# Side-chain swaps in a minibinder against a DUF4367 domain-containing protein

The target is a DUF4367 domain-containing protein from Alicyclobacillaceae.

Target sequence: MQMPKEWTEAEIPEGGTLLRKETYEYQTEKGDFQIEVFENLKGEFYAIGTPQNGDKLIVYGSNLTTSRALALSVVLDKIERE

Starting binder: SSKAEIAAEAIAILEEAKEKVRKAPGRLESDVPIPEKGVEIPLEGIEIEGEDLPEARATTIAMINSFIEALRSQ

A model of the two together, with the target as the first chain:
């Protein structure tokens, strides 16, 4: 591979971990949330949702999955159920 | 308990879980502990096996670190 075309083809220095992170703003009548979706080099995803305001500590998370949409949807569903 | 106290307790649990993942002898046979209140962390059921052990371990540790940082940012 002479010219890598995907970030997942990057050579990672020993001891390092490279994640691609996407950040979403989810606005609802009950509050605003930040949802971060992380992608590792194997094309696996997980998501973390946190409220941007409020007195309570709440962190919503997804399991590891190969579907970005599923990781995101799990967190969105958890936010809506609470 | 205050928001800061709950976050500190959850972080401590996650730091301990991270150490258990680092020391796993080839298989992690128990779930990563999950704080019970105000935090939902979906790390249960992760197994570390075989020739993929270094990558699976690194993936699990990265997920735990991401959750710790989310707690610290609140």

All structures and effects on binding here are computed predictions, not measurements.

## P42D, M63Y and S66A

In the starting binder, P42 rests against target N63. On helix 2, M63 touches target Y46 and L64, while S66 meets target F38 and hydrogen-bonds to Y46. In the modelled complex, this mutant binds less favorably than the start.

D42 gains a salt bridge to target K78, and Y63 a hydrogen bond to the backbone of target S62. However, target Y46 loses its hydrogen bonds to binder residues 62 and 66, which may outweigh those gains.

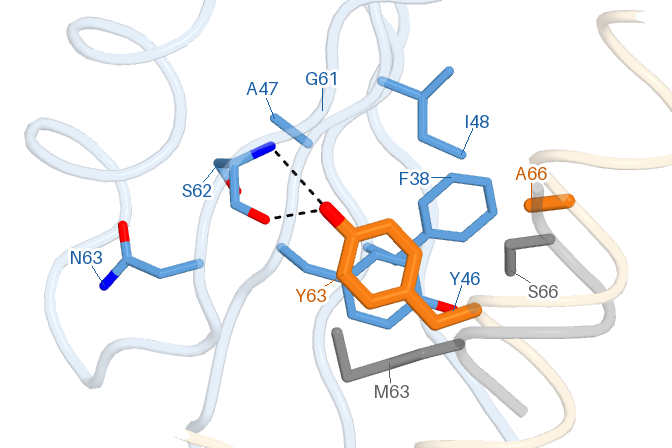
M63Y and S66A near target F38, Y46 and S62, with old side chains gray, new ones orange and target residues blue. Each close-up shows one of several predicted models, with close polar atoms joined by dashes; the text counts only contacts that most of the models share.

## P42N and F67Y

This mutant again replaces P42, beside target N63, along with F67, which lies over target I48, V59 and G61. The pair is predicted to boost binding and is carried forward.

N42 only grazes target G61 and K78, and Y67 keeps an aromatic ring against I48 and V59. These contacts neither explain the gain nor show which swap earns it.

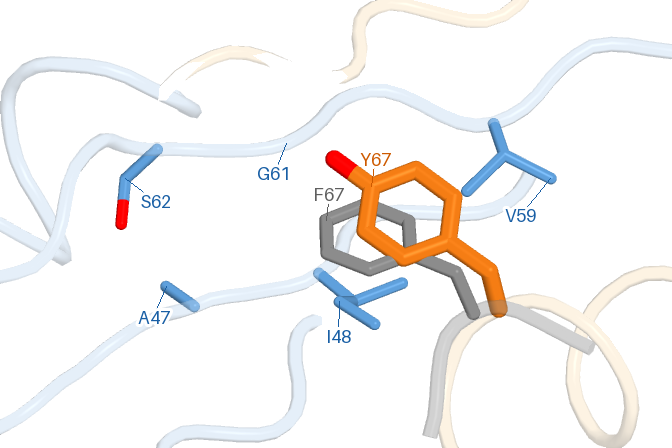
F67Y beside target I48, V59 and G61.

## G45H, S66F and Y67M

Binder G45 just brushes target L64, S66 hydrogen-bonds to target Y46, and Y67 covers target I48 and V59. Swapping all three weakens predicted affinity relative to the best design so far.

H45 finds no steady partner, and M67 still reaches target I48 and V59. F66 meets target L19 and F38 but gives up Y46, so extra hydrophobic bulk may be a poor trade for that hydrogen bond.

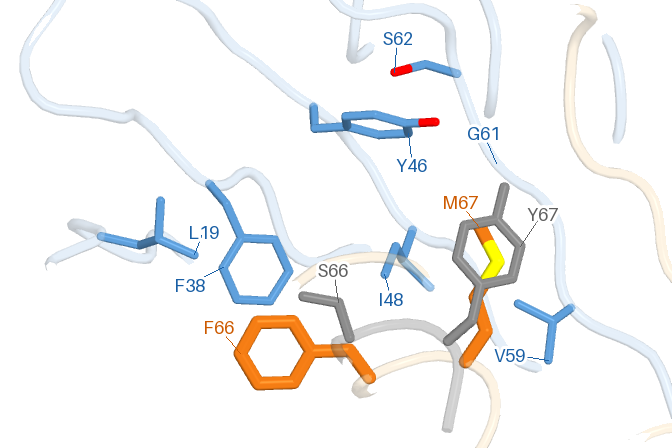
S66F and Y67M among target L19, F38, Y46, I48 and V59.

## S66A

Here binder S66, which sits against target F38 and Y46, simply loses its hydroxyl. Once the alanine is introduced, the modelled interaction weakens.

A66 touches target F38 and I48, but Y46 loses its hydrogen bonds to both the serine and the backbone of binder A62. The hydroxyl probably helps hold this tyrosine against helix 2, which fits both earlier mutants that removed it.

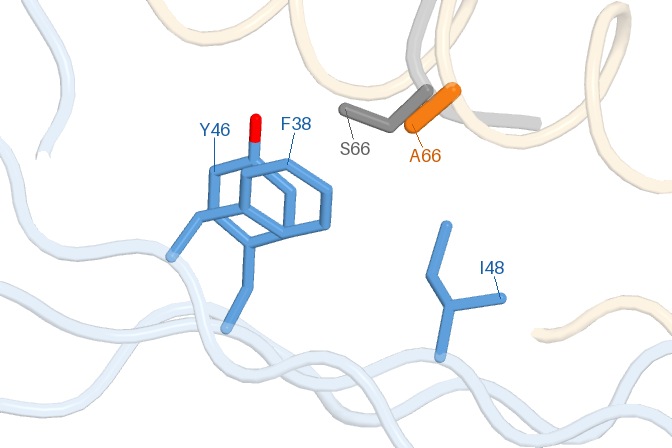
S66A beside target F38, Y46 and I48.

## I48A

The binder's own I48 sits in a loop and has no steady contact with the target. The predicted outcome of trimming it to alanine is a large gain in binding, and A48 joins N42 and Y67.

A48 has no steady contact either. The changes are on binder strand 2, where G38 gains backbone pairing with target V59, E40 gains contacts with target Y60 and K78, and V39 leaves target L57. A smaller loop residue may let that strand settle differently.

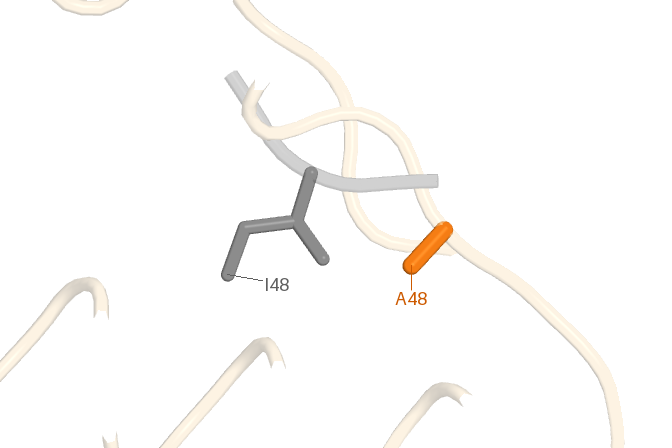
Binder I48A, with the old binder overlaid on the new pose and no target residue near enough to draw.

## P33N, P35N and S73A

Binder P33 and P35 lie on strand 1 and S73 near the end of helix 2, all without steady target contacts. In the modelled complex, the mutant binds less favorably than the best design so far.

The new residues find no partners, while binder G38 and E40 lose backbone hydrogen bonds to target V59 and G61. The cost seems indirect, through looser pairing of strand 2.

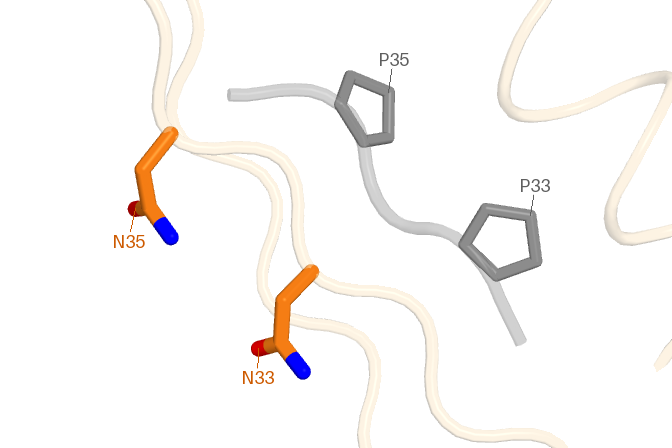
P33N and P35N, with the old binder overlaid on the new pose and no target residue in drawing range.

## P33N and S73A

This mutant keeps binder P35 and swaps only P33 and S73, neither of which engages the target. The pair is predicted to compromise binding.

Both new residues stay unengaged, and binder G38 again loses its pairing with target V59. P35N is therefore not needed for this kind of setback.

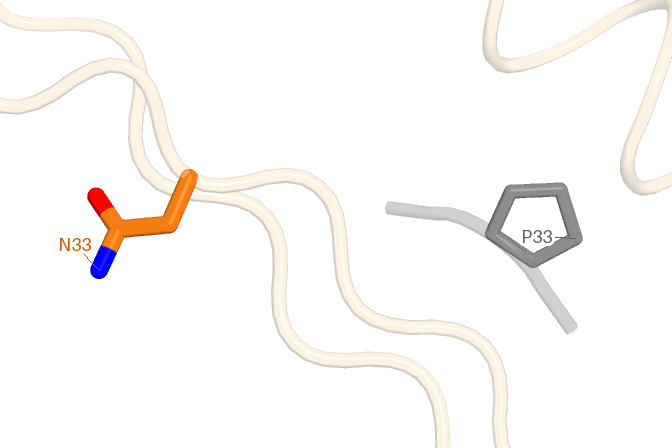
P33N, with the old binder superposed on the new pose and no target residue close by.

## S30A, P33N and P35N

Both proline swaps now come with a swap of binder S30, another strand 1 residue lacking a steady target contact. The combination improves predicted affinity, and all three are kept.

The pose shifts, and strand 1 takes over backbone pairing with target V59 from strand 2. N33 hydrogen-bonds to target K78, and N35 to target Y60 and E82. Binder D31 forms a salt bridge with K78, and binder E29 reaches target N63 and L64.

Proline lacks a backbone NH and fits poorly in a regular strand, so asparagine plausibly helps the strand pair while offering an amide to polar neighbors. A30 only skims target S62. The same asparagines found no partners alongside S73A, so their value appears to depend on context.

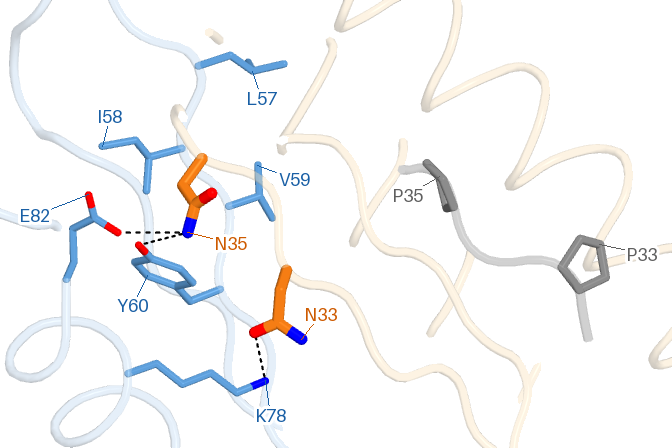
P33N and P35N near target Y60, K78 and E82, with the old binder overlaid on the new pose.

## Y67L

In the shifted pose, binder Y67 spans target I48, V59 and G61. With leucine in its place, the modelled interaction weakens sharply.

L67 retains only I48, and binder E29 loses its hold on target N63 and L64. Leucine is probably too short to cover the patch that a flat ring spans.

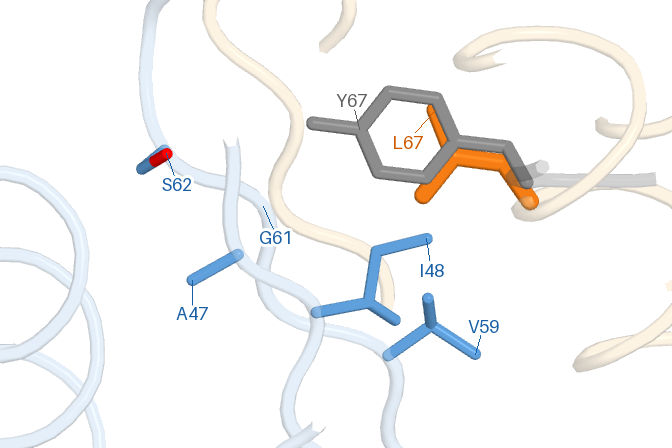
Y67L beside target I48, V59 and G61.

## N33Q, T59Y and Q74W

Binder N33 hydrogen-bonds to target K78, and T59 touches target L64. The terminal Q74 lies against target T50 and L57 and hydrogen-bonds to the I58 backbone. The computed outcome is a large loss of binding.

Y59 reaches target T17, L19, N40 and K42, and W74 lies along target L57 to V59. Yet the hydrogen bonds from positions 33 and 74 both vanish, and the added aromatic surface apparently cannot compensate.

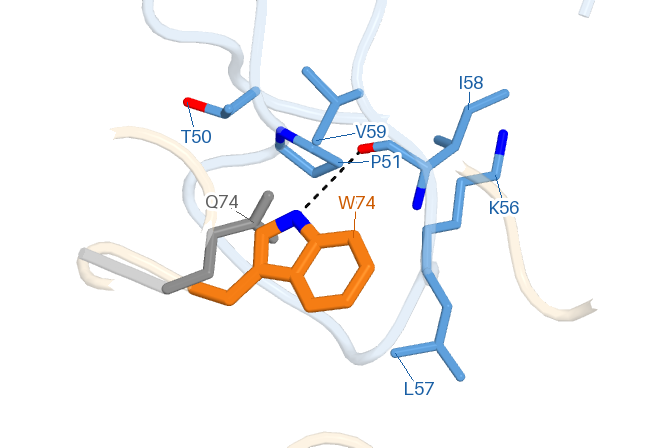
Q74W near target T50, L57, I58 and V59.

## E55R and Q74F

Binder E55 makes only glancing contact with target K42, while Q74 holds the backbone of target I58. The modelled mutant binds far less favorably than the best design so far.

R55 gains a salt bridge to target E44, but F74 keeps only target L57, and binder E29 loses contacts too. The missing glutamine amide is a likely contributor, though the swaps are not separated here.

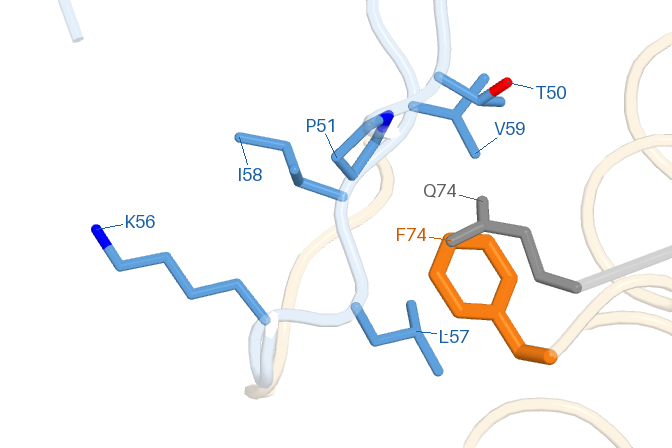
Q74F near target T50, L57 and I58.

## N33P and Y67F

These swaps restore two starting residues, replacing N33, the partner of target K78, and Y67, over target I48, V59 and G61. Together they are predicted to compromise binding severely.

F67 touches the same residues, but P33 lets go of K78 and the pose shifts. That points toward the proline, without ruling out a role for the tyrosine hydroxyl.

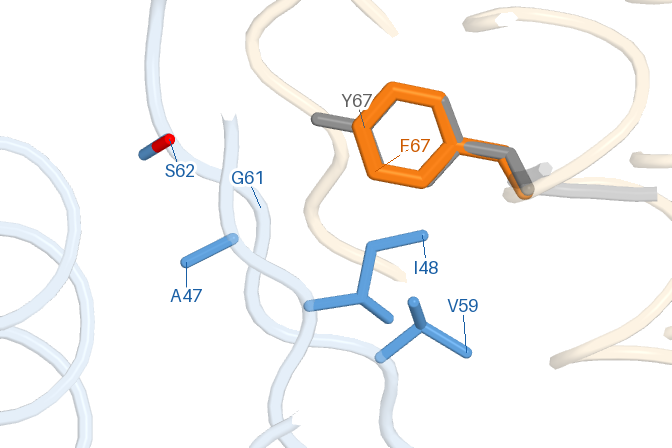
Y67F against target I48, V59 and G61.

## A7L and V32M

Binder A7, on helix 1, touches target L57, and V32 pairs its backbone with target G61. Enlarging both weakens predicted affinity.

Those contacts survive, and M32 adds one with target V59. Elsewhere, binder K3 loses target G54 and K56, and E29 loses target N63. The extra bulk may nudge other parts of the interface apart.

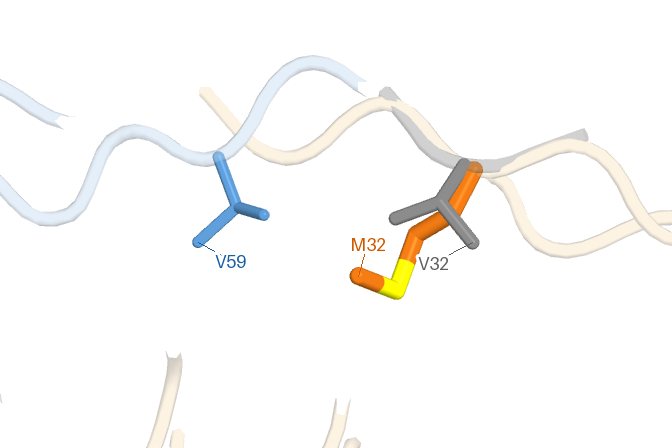
V32M beside target V59.

## N33Q

Binder N33 leans on target K78 and hydrogen-bonds to it, and glutamine carries the same amide one methylene farther out. Once it is introduced, the modelled interaction weakens greatly.

Q33 has no steady partner, and binder N35 also loses target Y60. Side-chain length seems critical here, which could also account for much of the loss with N33Q, T59Y and Q74W.

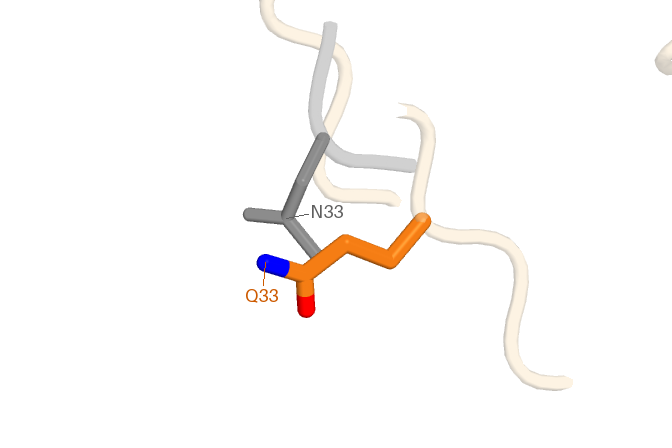
N33Q, with the old binder overlaid on the new pose and no target residue near enough to show.

## Q74R

Binder Q74, which contacts target T50, L57 and the I58 backbone, now changes alone. The predicted outcome is a loss of binding.

R74 merely brushes target P51, and binder K3 and A7 lose contacts with target G54 and L57. Like tryptophan and phenylalanine, arginine fails to make the I58 hydrogen bond, suggesting that glutamine's reach and amide suit this spot.

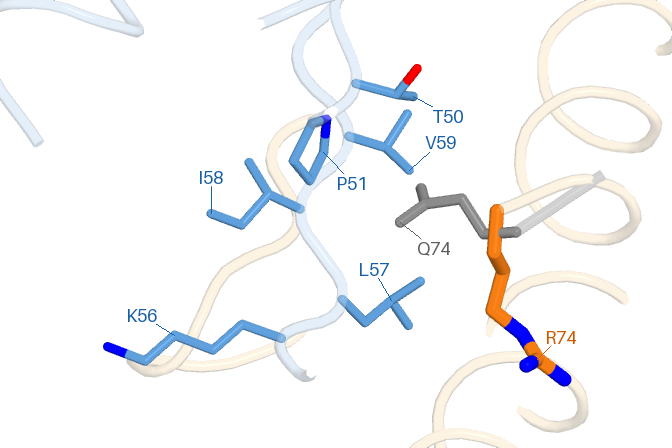
Q74R near target T50, P51, L57 and I58.

## R27Y, V32T and L71F

Binder R27 forms a salt bridge with target E44, V32 pairs with target G61, and L71 nestles against target L57 and V59. In the modelled complex, this mutant binds far less favorably than the best design so far.

F71 keeps the leucine's partners, but Y27 and T32 have no steady contacts and the pose shifts. Losing both the salt bridge and the backbone pairing is a plausible cause, though no single swap can be blamed.

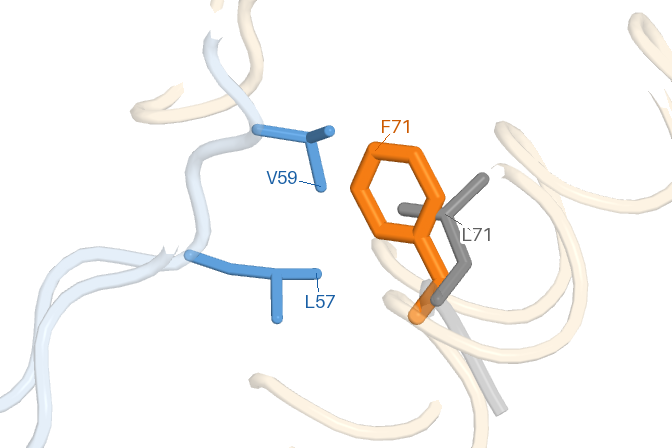
L71F against target L57 and V59.

## What this target wants from a binder

The best design overall carries S30A, P33N, P35N, P42N, I48A and F67Y. It is predicted to bind far better than the start, with a confidently modelled interface.

Final binder: SSKAEIAAEAIAILEEAKEKVRKAPGRLEADVNINEKGVEINLEGIEAEGEDLPEARATTIAMINSYIEALRSQ

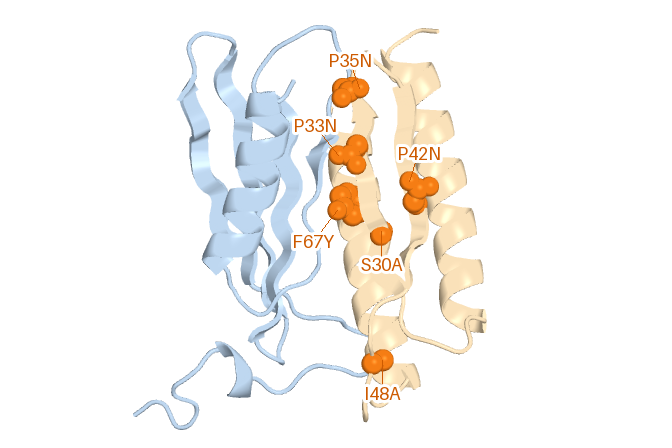
The final complex, with the target pale blue, the binder pale orange and side chains that differ from the start as orange spheres.

The predictions favor a binder strand that pairs with target G61 and V59, here through V32 and I34. Around it they favor polar side chains of suitable length: N33 and D31 for target K78, N35 for target Y60 and E82, and R27 for target E44.

On helix 2, they favor a small hydroxyl at position 66 for target Y46, and an aromatic ring at 67 over target I48, V59 and G61. Binder I6, A7, I34 and L71 give target L57 hydrophobic cover, while K3 and Q74 hydrogen-bond to the target backbone at G54 and I58. Away from the interface, alanine is favored over isoleucine at binder position 48.

They argue against lengthening N33, removing the S66 hydroxyl, shrinking Y67 to leucine or replacing Q74. Mutants that add bulk or a salt bridge while giving up established hydrogen bonds are consistently predicted to bind less well.